# Tuning a nanobody against a DUF5666 protein

The target is a DUF5666 domain-containing protein from an Acidobacteriota bacterium, and the sequence shown may be just one domain of it. The binding site lies mainly on beta strands, with nearby loops at its rim.

Target sequence: MTKRTLVCVVLCGWLIAGSSLQAHHSLAATYDMRKTGKVSGVIKKVAFTNPHGAMHLEVTNEDGSKTEWIFTTGSANTLQSFGITKSGPNTVKAGDAVTITYYPARTGSSLGFIRSITLPDKREIEIKPD

Starting nanobody: EVQLVESGGGLVQAGGSLRLSCVASGITLKGRAIAWYRQPPGNERDWVATILDDITAYADSVKGRFTVSRDNAKNTLYLQMNSLEPEDTATYYCWDQYSKIWGQGTLVTVSS

Co-folded model of the target and the binder:
Amino acid sequence: MTKRTLVCVVLCGWLIAGSSLQAHHSLAATYDMRKTGKVSGVIKKVAFTNPHGAMHLEVTNEDGSKTEWIFTTGSANTLQSFGITKSGPNTVKAGDAVTITYYPARTGSSLGFIRSITLPDKREIEIKPD
Amino acid sequence: EVQLVESGGGLVQAGGSLRLSCVASGITLKGRAIAWYRQPPGNERDWVATILDDITAYADSVKGRFTVSRDNAKNTLYLQMNSLEPEDTATYYCWDQYSKIWGQGTLVTVSS
Repeated sequence: MTKRTLVCVVLCGWLIAGSSLQAHHSLAATYDMRKTGKVSGVIKKVAFTNPHGAMHLEVTNEDGSKTEWIFTTGSANTLQSFGITKSGPNTVKAGDAVTITYYPARTGSSLGFIRSITLPDKREIEIKPD
Repeated sequence: EVQLVESGGGLVQAGGSLRLSCVASGITLKGRAIAWYRQPPGNERDWVATILDDITAYADSVKGRFTVSRDNAKNTLYLQMNSLEPEDTATYYCWDQYSKIWGQGTLVTVSS
């Protein structure tokens, strides 16, 4: 085998490994996992769609204006383990006042990947990634 | 014991206005998320509005027509309903998010 053939095989191996690394970092490419944001607001809608849920929150800004935030939630199974369903005494639903901690979108838009939900009774629900 | 008592319902013509009251006892309204819900005849309860201190939020169907407010000295929540439509016909309830206690409801009928 020539030295050029050996170099080509090594480069292809690095490209494959690089592609795997990019796939594992796709969430971190969208959300800055080194930062934590926190907002309080009222839930407008909770969507239990596969593979991830979504939560729409109306946030009142400090100047009194309103912004709709969208949070990607964990899987439906994870949400259900903390009582986040359409029914039950401790569910979250449209109309509930909550505080959300989240990983912010790198674009700076009103999007986040949810970390926790705090209810007005101070109960905290941690939403772990899959 | 937590109690919520609604009043102010009645019959009103389309385009009219009503103000509902929700008097709370056994709790204070400061720091407490209280909501208005409504149940149209033969249907489930639907969220209308929520207030937590100075934060207010509304269902899309009532935004711009309904205003929720409170009077902490009277421990009373208000729902001002303007530009009423026949679809607003329902029993209106207030609900305390923390205790999960409902009021008894007050009937609003909007005639065309």

All structures here are models, and their binding outcomes are computed estimates that no experiment has checked. Residues are numbered sequentially along each chain, without an antibody numbering scheme.

The starting nanobody meets the target through its framework and two binding loops, CDR2 and CDR3. Framework Trp47 rests on target Val42, Lys44, Ala94 and Gly95, while framework Asp60 and Lys63 form salt bridges with target Lys44 and Glu58, respectively. Each candidate carries substitutions in the nanobody and is compared with the incumbent, the best design so far.

## CDR2 and the strand around target Val42

What do Ala33Thr and Ile55Ser do together? In CDR1, Ala33 grazes target Ala97, and in CDR2, Ile55 lightly brushes target Val42 and Thr60. The candidate is a poorer predicted binder, so the starting design stays. Ser55 settles against target Thr60 and Thr33 remains marginal. Binder Tyr37 and Trp95 gain contacts, but CDR3 loses its packing on target Asp96 and Asp121, which may outweigh them.

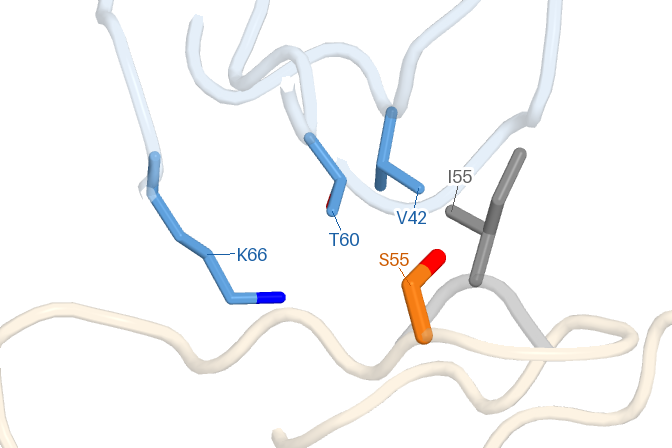
Ile55Ser is shown near target Val42, Thr60 and Lys66, with the old side chain gray, the new one orange and target residues blue. Throughout, dashed lines are the polar contacts of just the one model drawn; a bond that most other predictions lack is treated as absent in the text.

How does the design respond to Thr50Ala and Ala59Val? Both lie in CDR2, where Thr50 packs against target Val42 and hydrogen-bonds to the backbone of target Gly95, and Ala59 hardly reaches target Lys44. Computed binding goes down sharply, and no reliable pose emerges. Alanine lacks threonine's hydroxyl, so a lost hydrogen bond is a plausible cause, though Val59 may contribute.

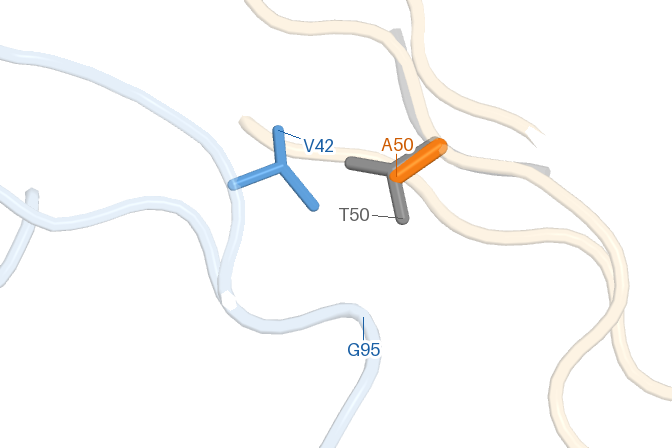
Thr50Ala is overlaid on the incumbent's pose beside target Val42 and Gly95.

What follows from Ile55Phe, Thr56Lys and Tyr98Arg? Ile55 has its light contacts, Thr56 makes a backbone hydrogen bond to target Lys66, and Tyr98 in CDR3 rests on target Asp121. The set is predicted to weaken binding. Phe55 spreads over target Gly41, Val42 and Thr60, and Lys56 keeps the backbone bond, but Arg98 finds no steady partner. The lost packing at 98, or a positive charge brought near target Lys66, could offset the ring's gains.

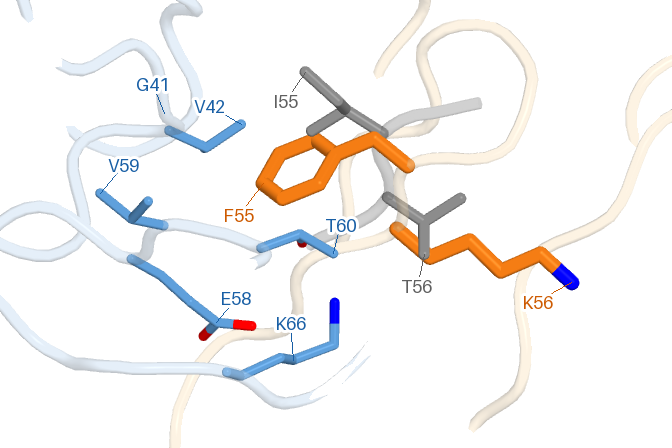
Ile55Phe and Thr56Lys appear with target Gly41, Val42, Glu58, Thr60 and Lys66.

Where do Ala57Phe, Trp95Tyr and Gln97Val lead? Ala57 in CDR2 sits on target Val42. In CDR3, Trp95 skims target Lys93 and Asp96, while Gln97 packs against target Asp96 and Pro120 and hydrogen-bonds to the backbone of target Ala97. This candidate ranks far worse and cannot be placed with confidence. Valine has no polar group to take over glutamine's bond, which makes it a suspect, but the three effects cannot be separated.

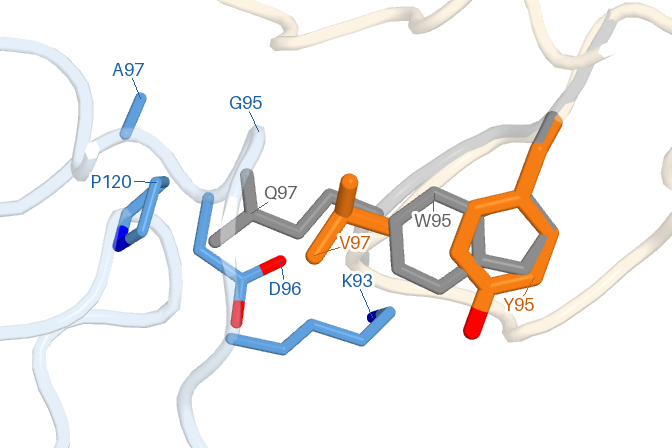
Gln97Val and Trp95Tyr are overlaid on the incumbent's pose near target Lys93, Asp96, Ala97 and Pro120.

How does CDR2 fare with Thr50Ile, Ile55Leu and Ala59Phe? Thr50 contacts target Val42 and Gly95, while Ile55 and Ala59 only just reach the target. The combination is predicted to diminish binding greatly, leaving no trustworthy pose. Isoleucine keeps threonine's branched shape without its hydroxyl, again suggesting that the hydrogen bond matters. However, both candidates that replace Thr50 also enlarge position 59.

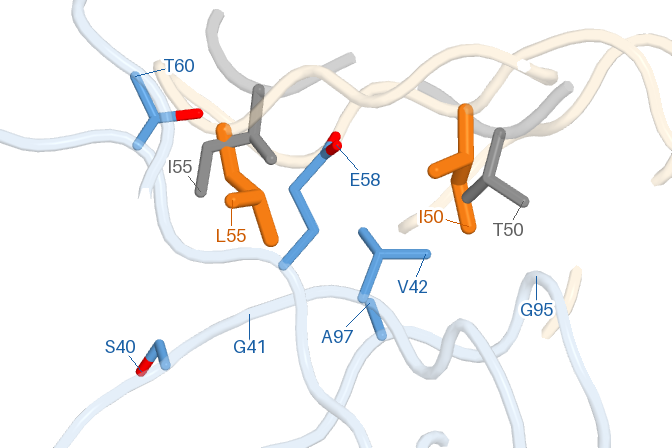
Ile55Leu and Thr50Ile are shown with target Val42, Thr60, Gly95 and Ala97.

What happens when Ala57Tyr joins Ala33Thr and Ile55Ser? Ala57 touches only target Val42, and the other two residues are peripheral. The result is a better predicted binder, and all three substitutions pass into the new incumbent. Tyr57 lies against target Val42, Glu58 and Lys66 and hydrogen-bonds to target Thr60. Elsewhere, binder Leu52 meets target Ala97, binder Lys100 pairs with target Asp121, and binder Tyr37 bonds to the backbone of target Ala94.

Because the other two substitutions rank worse on their own, the gain can be traced to adding tyrosine. Its ring probably covers surface that alanine leaves open, including the hydrocarbon stems of the charged side chains, while its hydroxyl suits the polar surroundings.

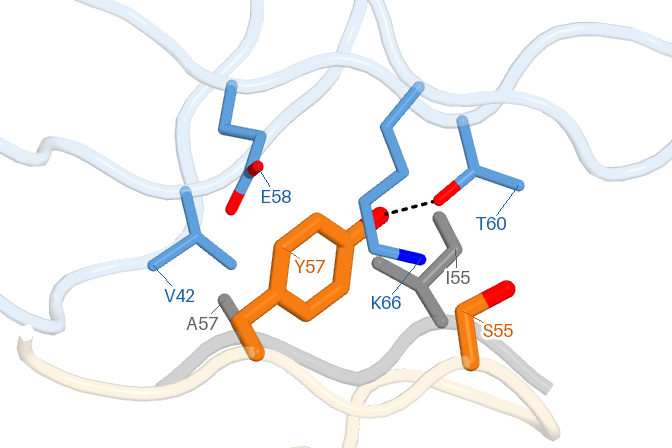
Ala57Tyr and Ile55Ser appear beside target Val42, Glu58, Thr60 and Lys66.

## CDR2, CDR3 and the rim at target Asp121

What is the effect of Leu52Asp, Trp95Tyr and Lys100Asn? Leu52 in CDR2 covers target Ala97, and Trp95 leans on target Lys93. Lys100 in CDR3 forms a salt bridge with target Asp121, though it also lies near the like-charged target Arg123. Computed binding falls steeply, with no dependable pose. A carboxylate is likely a poor match for the nonpolar surface of alanine, and asparagine cannot maintain a salt bridge.

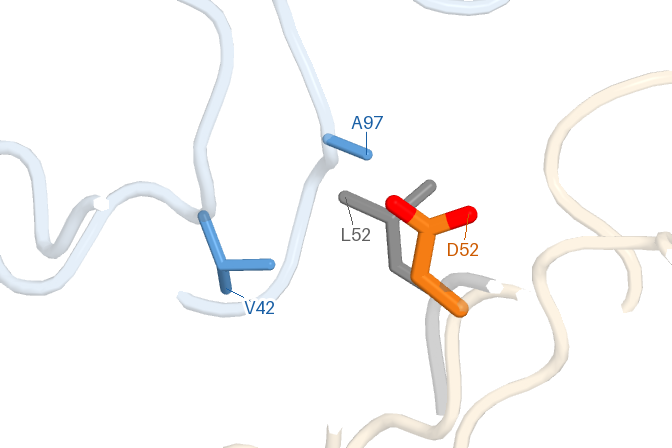
Leu52Asp is overlaid on the incumbent's pose near target Val42 and Ala97.

How do Tyr57His, Gln97Ile and Tyr98Phe compare with the incumbent? Tyr57 has its broad packing and its bond to target Thr60. Gln97 now packs on target Ala97 and Pro120, still bonding to the former's backbone, and Tyr98 skims target Pro120 through Lys122. The candidate ranks much worse. His57 packs on the same residues but bonds to target Glu58 instead, Ile97 keeps only target Pro120, and Phe98 stays marginal. The Lys100 salt bridge also disappears, so lost polar anchoring in CDR3 may explain much of the drop.

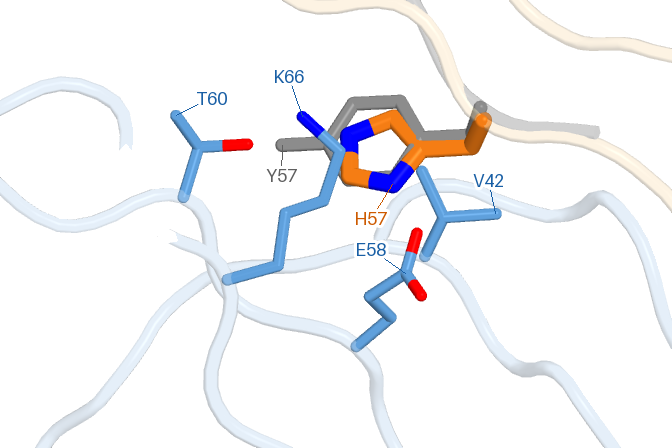
Tyr57His is shown with target Val42, Glu58, Thr60 and Lys66.

What comes of Thr33Ser with Tyr57Ala? Thr33 grazes target Ala97, while Tyr57 spans target Val42, Glu58, Thr60 and Lys66. The pair is predicted to weaken binding. Ser33 is as marginal as threonine, and Ala57 reaches only target Val42. Binder Leu52, Ser55 and Tyr58 lose contacts too, despite gains in CDR3 and the framework, suggesting that the tyrosine helps seat the whole CDR2 loop.

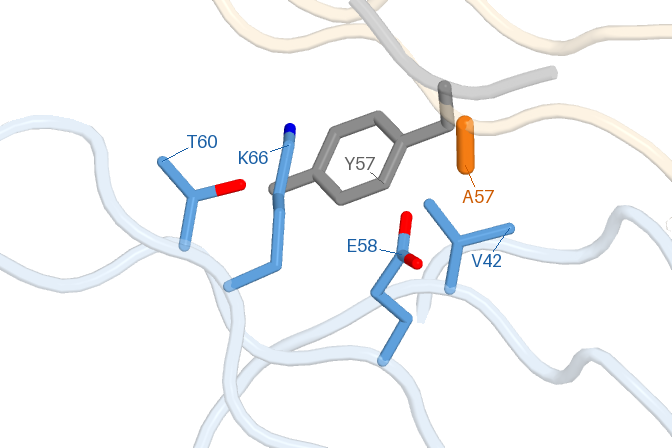
Tyr57Ala appears against target Val42, Glu58, Thr60 and Lys66.

What about Ser55Thr and Lys100Tyr? Ser55 rests on target Thr60, and Lys100 pairs with target Asp121. This is a far poorer predicted binder, and its placement is uncertain. Tyrosine removes the charge pairing and adds bulk at the rim, while threonine's extra methyl might crowd CDR2. Without a pose, neither explanation can be checked.

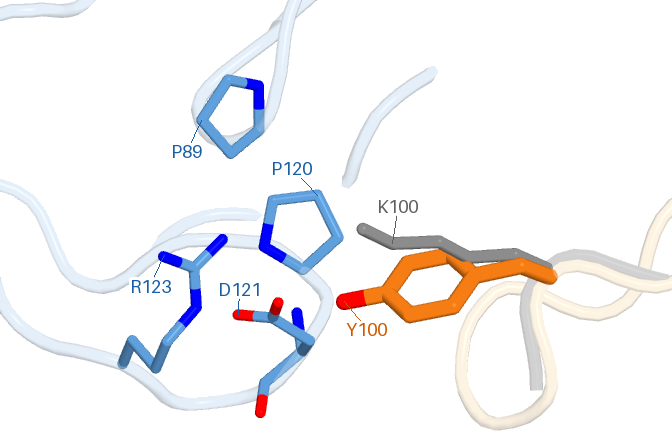
Lys100Tyr is overlaid on the incumbent's pose near target Pro89, Pro120, Asp121 and Arg123.

What does exchanging aromatic residues through Tyr58Trp, Trp95Phe and Tyr98Phe do? Tyr58 in CDR2 makes a backbone hydrogen bond to target Lys44, Trp95 packs on target Lys93, and Tyr98 skims the rim. Computed binding is essentially unchanged, so the incumbent stays. Trp58 keeps the bond, as a backbone interaction allows. Phe95 loosens against target Lys93, while Phe98 settles on target Asp121 and Lys122, so small gains and losses may cancel.

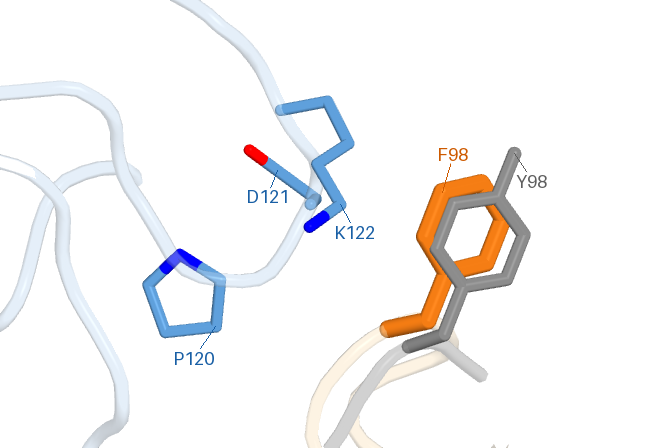
Tyr98Phe is shown beside target Pro120, Asp121 and Lys122.

How do Leu52Ser, Tyr57Trp and Lys100Arg play out? The original side chains provide packing on target Ala97, the broad contact around target Thr60, and the salt bridge to target Asp121, respectively. The candidate ranks far worse, and the model finds no convincing pose. Serine offers little nonpolar surface, tryptophan may not fit where tyrosine does, and arginine keeps the charge but alters its reach. Any of these could contribute.

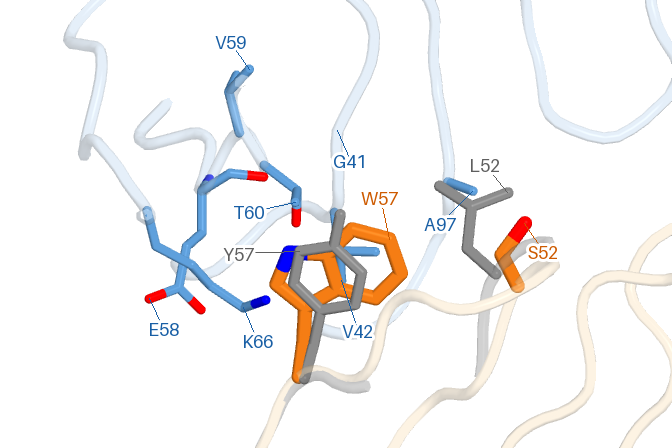
Tyr57Trp and Leu52Ser are overlaid on the incumbent's pose with target Val42, Glu58, Thr60, Lys66 and Ala97.

What results from Ser55Leu, Tyr57Ala and Lys100Asn? Ser55 and Tyr57 both contact target Thr60, the tyrosine also covering target Val42, Glu58 and Lys66, and Lys100 pairs with target Asp121. Computed binding goes down. Leu55 still packs on target Thr60, but Ala57 retains only target Val42, and Asn100 has no steady partner. Binder Leu52 and Tyr58 again lose their contacts, consistent with the tyrosine supporting its neighbors.

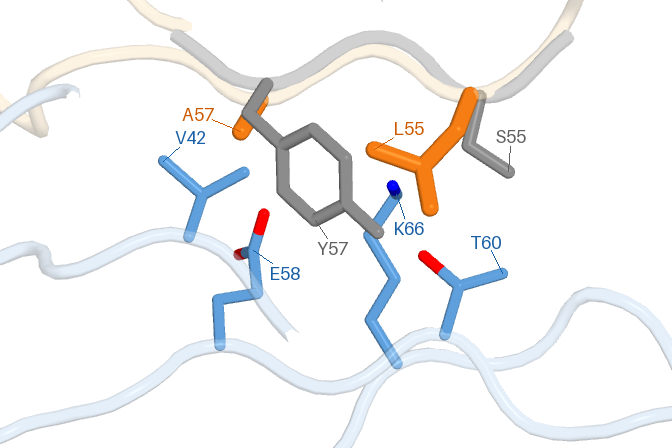
Tyr57Ala and Ser55Leu appear with target Val42, Glu58, Thr60 and Lys66.

## The surface between target Ser40 and Ala97

What do Leu52Tyr and Asp53Gly bring to CDR2? Leu52 touches target Ala97, while Asp53 has no steady contact. The pair is predicted to boost binding and is carried forward in the new incumbent. Tyr52 extends across target Ser40, Gly41, Val42 and Ala97, where mostly small side chains plausibly leave room for a flat ring. Gly53 makes no steady contact but may help the loop turn, so the credit cannot be divided. Binder Ser55 gains a hydrogen bond to target Thr60, and binder Lys63 regains its salt bridge with target Glu58. The Lys100 salt bridge is lost and so appears dispensable here.

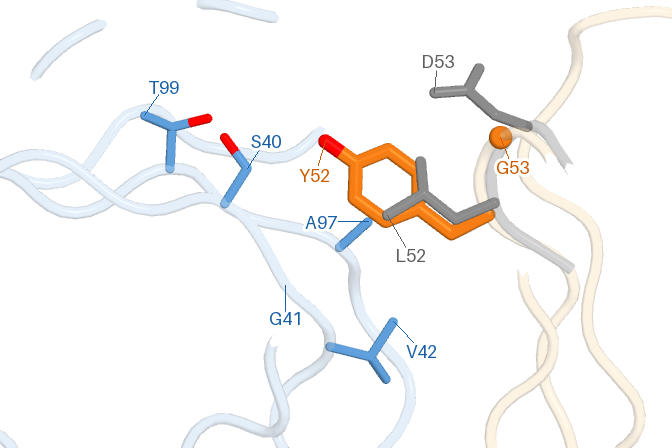
Leu52Tyr and Asp53Gly are shown with target Ser40, Gly41, Val42, Ala97 and Thr99.

How does the interface respond to Tyr57Phe and Gln97Val? Besides their packing, Tyr57 hydrogen-bonds to target Thr60 and Gln97 to the backbone of target Ala97. The candidate is a much poorer predicted binder. It adopts a different pose, with both new residues on target Phe82 and Phe57 also on target Asn90. Removing two hydrogen-bonding groups may leave too little to hold the original orientation.

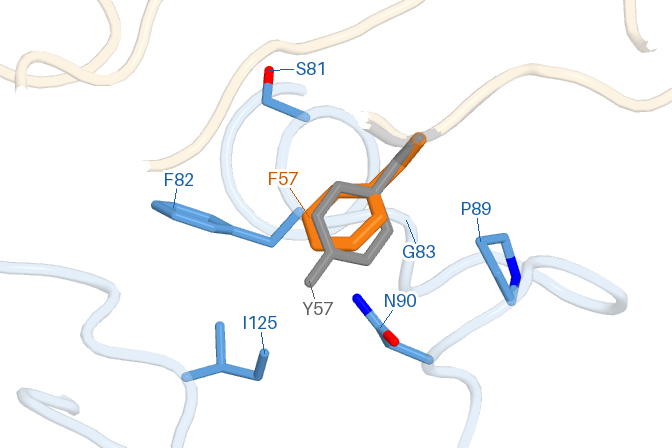
Tyr57Phe is shown on superimposed binders near target Phe82, Pro89 and Asn90.

Where do Tyr52Asp, Gln97Glu and Tyr98Phe leave the design? Tyr52 covers target Ser40 through Val42 and Ala97, Gln97 holds target Ala97 and Pro120, and Tyr98 just brushes target Pro120. Predicted binding weakens drastically, and no reliable pose remains. Aspartate gives up the ring, while glutamate loses glutamine's hydrogen-bond donor and brings negative charge near target Asp96. These seem likelier causes than Phe98, which also occurs in the candidate with unchanged ranking.

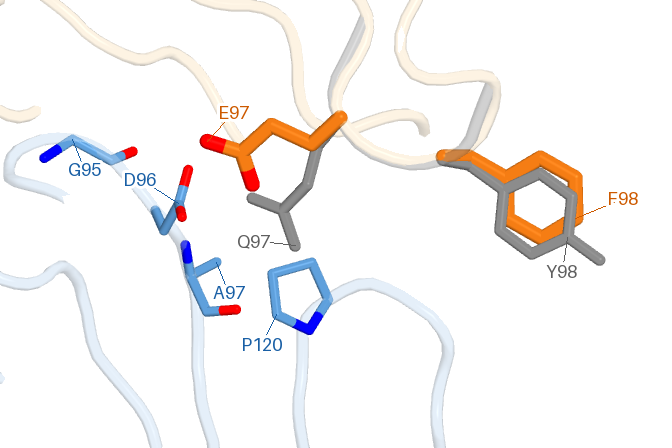
Gln97Glu and Tyr98Phe are overlaid on the incumbent's pose near target Asp96, Ala97 and Pro120.

What happens with Tyr52Leu and Tyr57Val? The two rings flank target Val42, with Tyr52 reaching target Ser40 and Ala97, and Tyr57 reaching target Thr60 and Lys66. The candidate ranks worse and is set aside. Leu52 keeps most of its predecessor's partners but misses target Ser40. Val57 packs on target Val42, Lys44 and Glu58 without reaching target Thr60 or Lys66, and the binder's Lys63 salt bridge goes. Aliphatic side chains apparently preserve the pose but lack tyrosine's reach and polar tip.

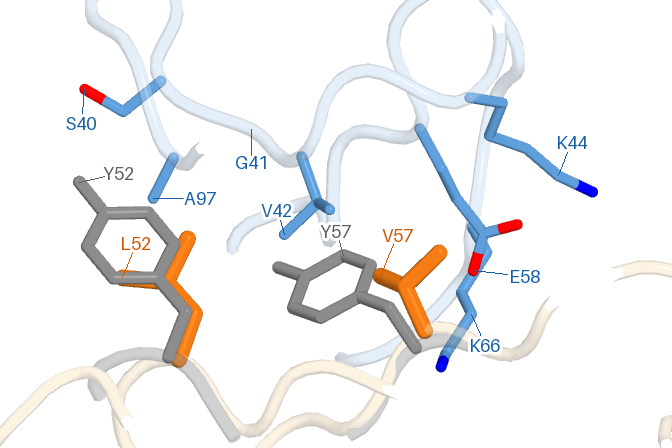
Tyr52Leu and Tyr57Val appear with target Ser40, Gly41, Val42, Lys44, Glu58, Lys66 and Ala97.

## The whole interface

The best design carries Ala33Thr, Leu52Tyr, Asp53Gly, Ile55Ser and Ala57Tyr. It is a far better predicted binder than the starting nanobody, with a confidently modeled interface.

Final nanobody: EVQLVESGGGLVQAGGSLRLSCVASGITLKGRTIAWYRQPPGNERDWVATIYGDSTYYADSVKGRFTVSRDNAKNTLYLQMNSLEPEDTATYYCWDQYSKIWGQGTLVTVSS

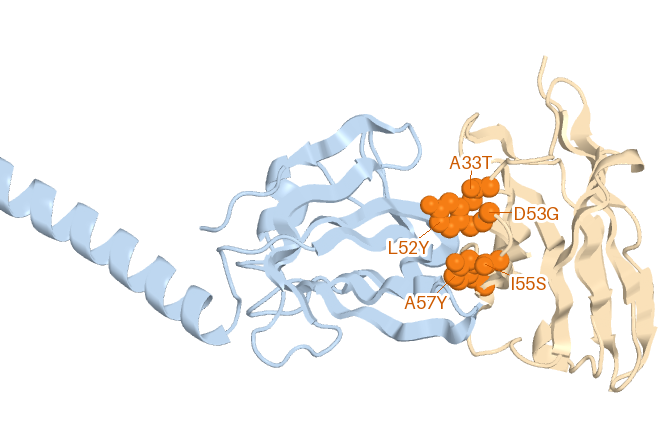
The final complex shows the target in pale blue and the binder in pale orange, with side chains that differ from the start as orange spheres.

The predictions favor a binder that surrounds target Val42 with packing and secures it with hydrogen bonds. Binder position 57 has the clearest preference, a tyrosine whose ring packs broadly and whose hydroxyl can reach target Thr60. Tyrosine at binder 52, alongside Gly53, suits the surface from target Ser40 to Ala97, and Ser55 adds a polar contact. Binder Thr50 and Gln97 appear worth keeping as neutral polar partners for the target backbone, though neither is tested alone.

The binder's framework completes the modeled interface, with Trp47 on target Val42, Tyr37 and Trp102 on target Lys93, and Asp60 and Lys63 in salt bridges. Binder positions 58, 95 and 98 tolerate one joint exchange of aromatic residues. With the caution that substitutions come in groups, the predictions argue against small or acidic residues at binder 52, replacing Tyr57, nonpolar residues at binder 50, and nonpolar or acidic residues at binder 97.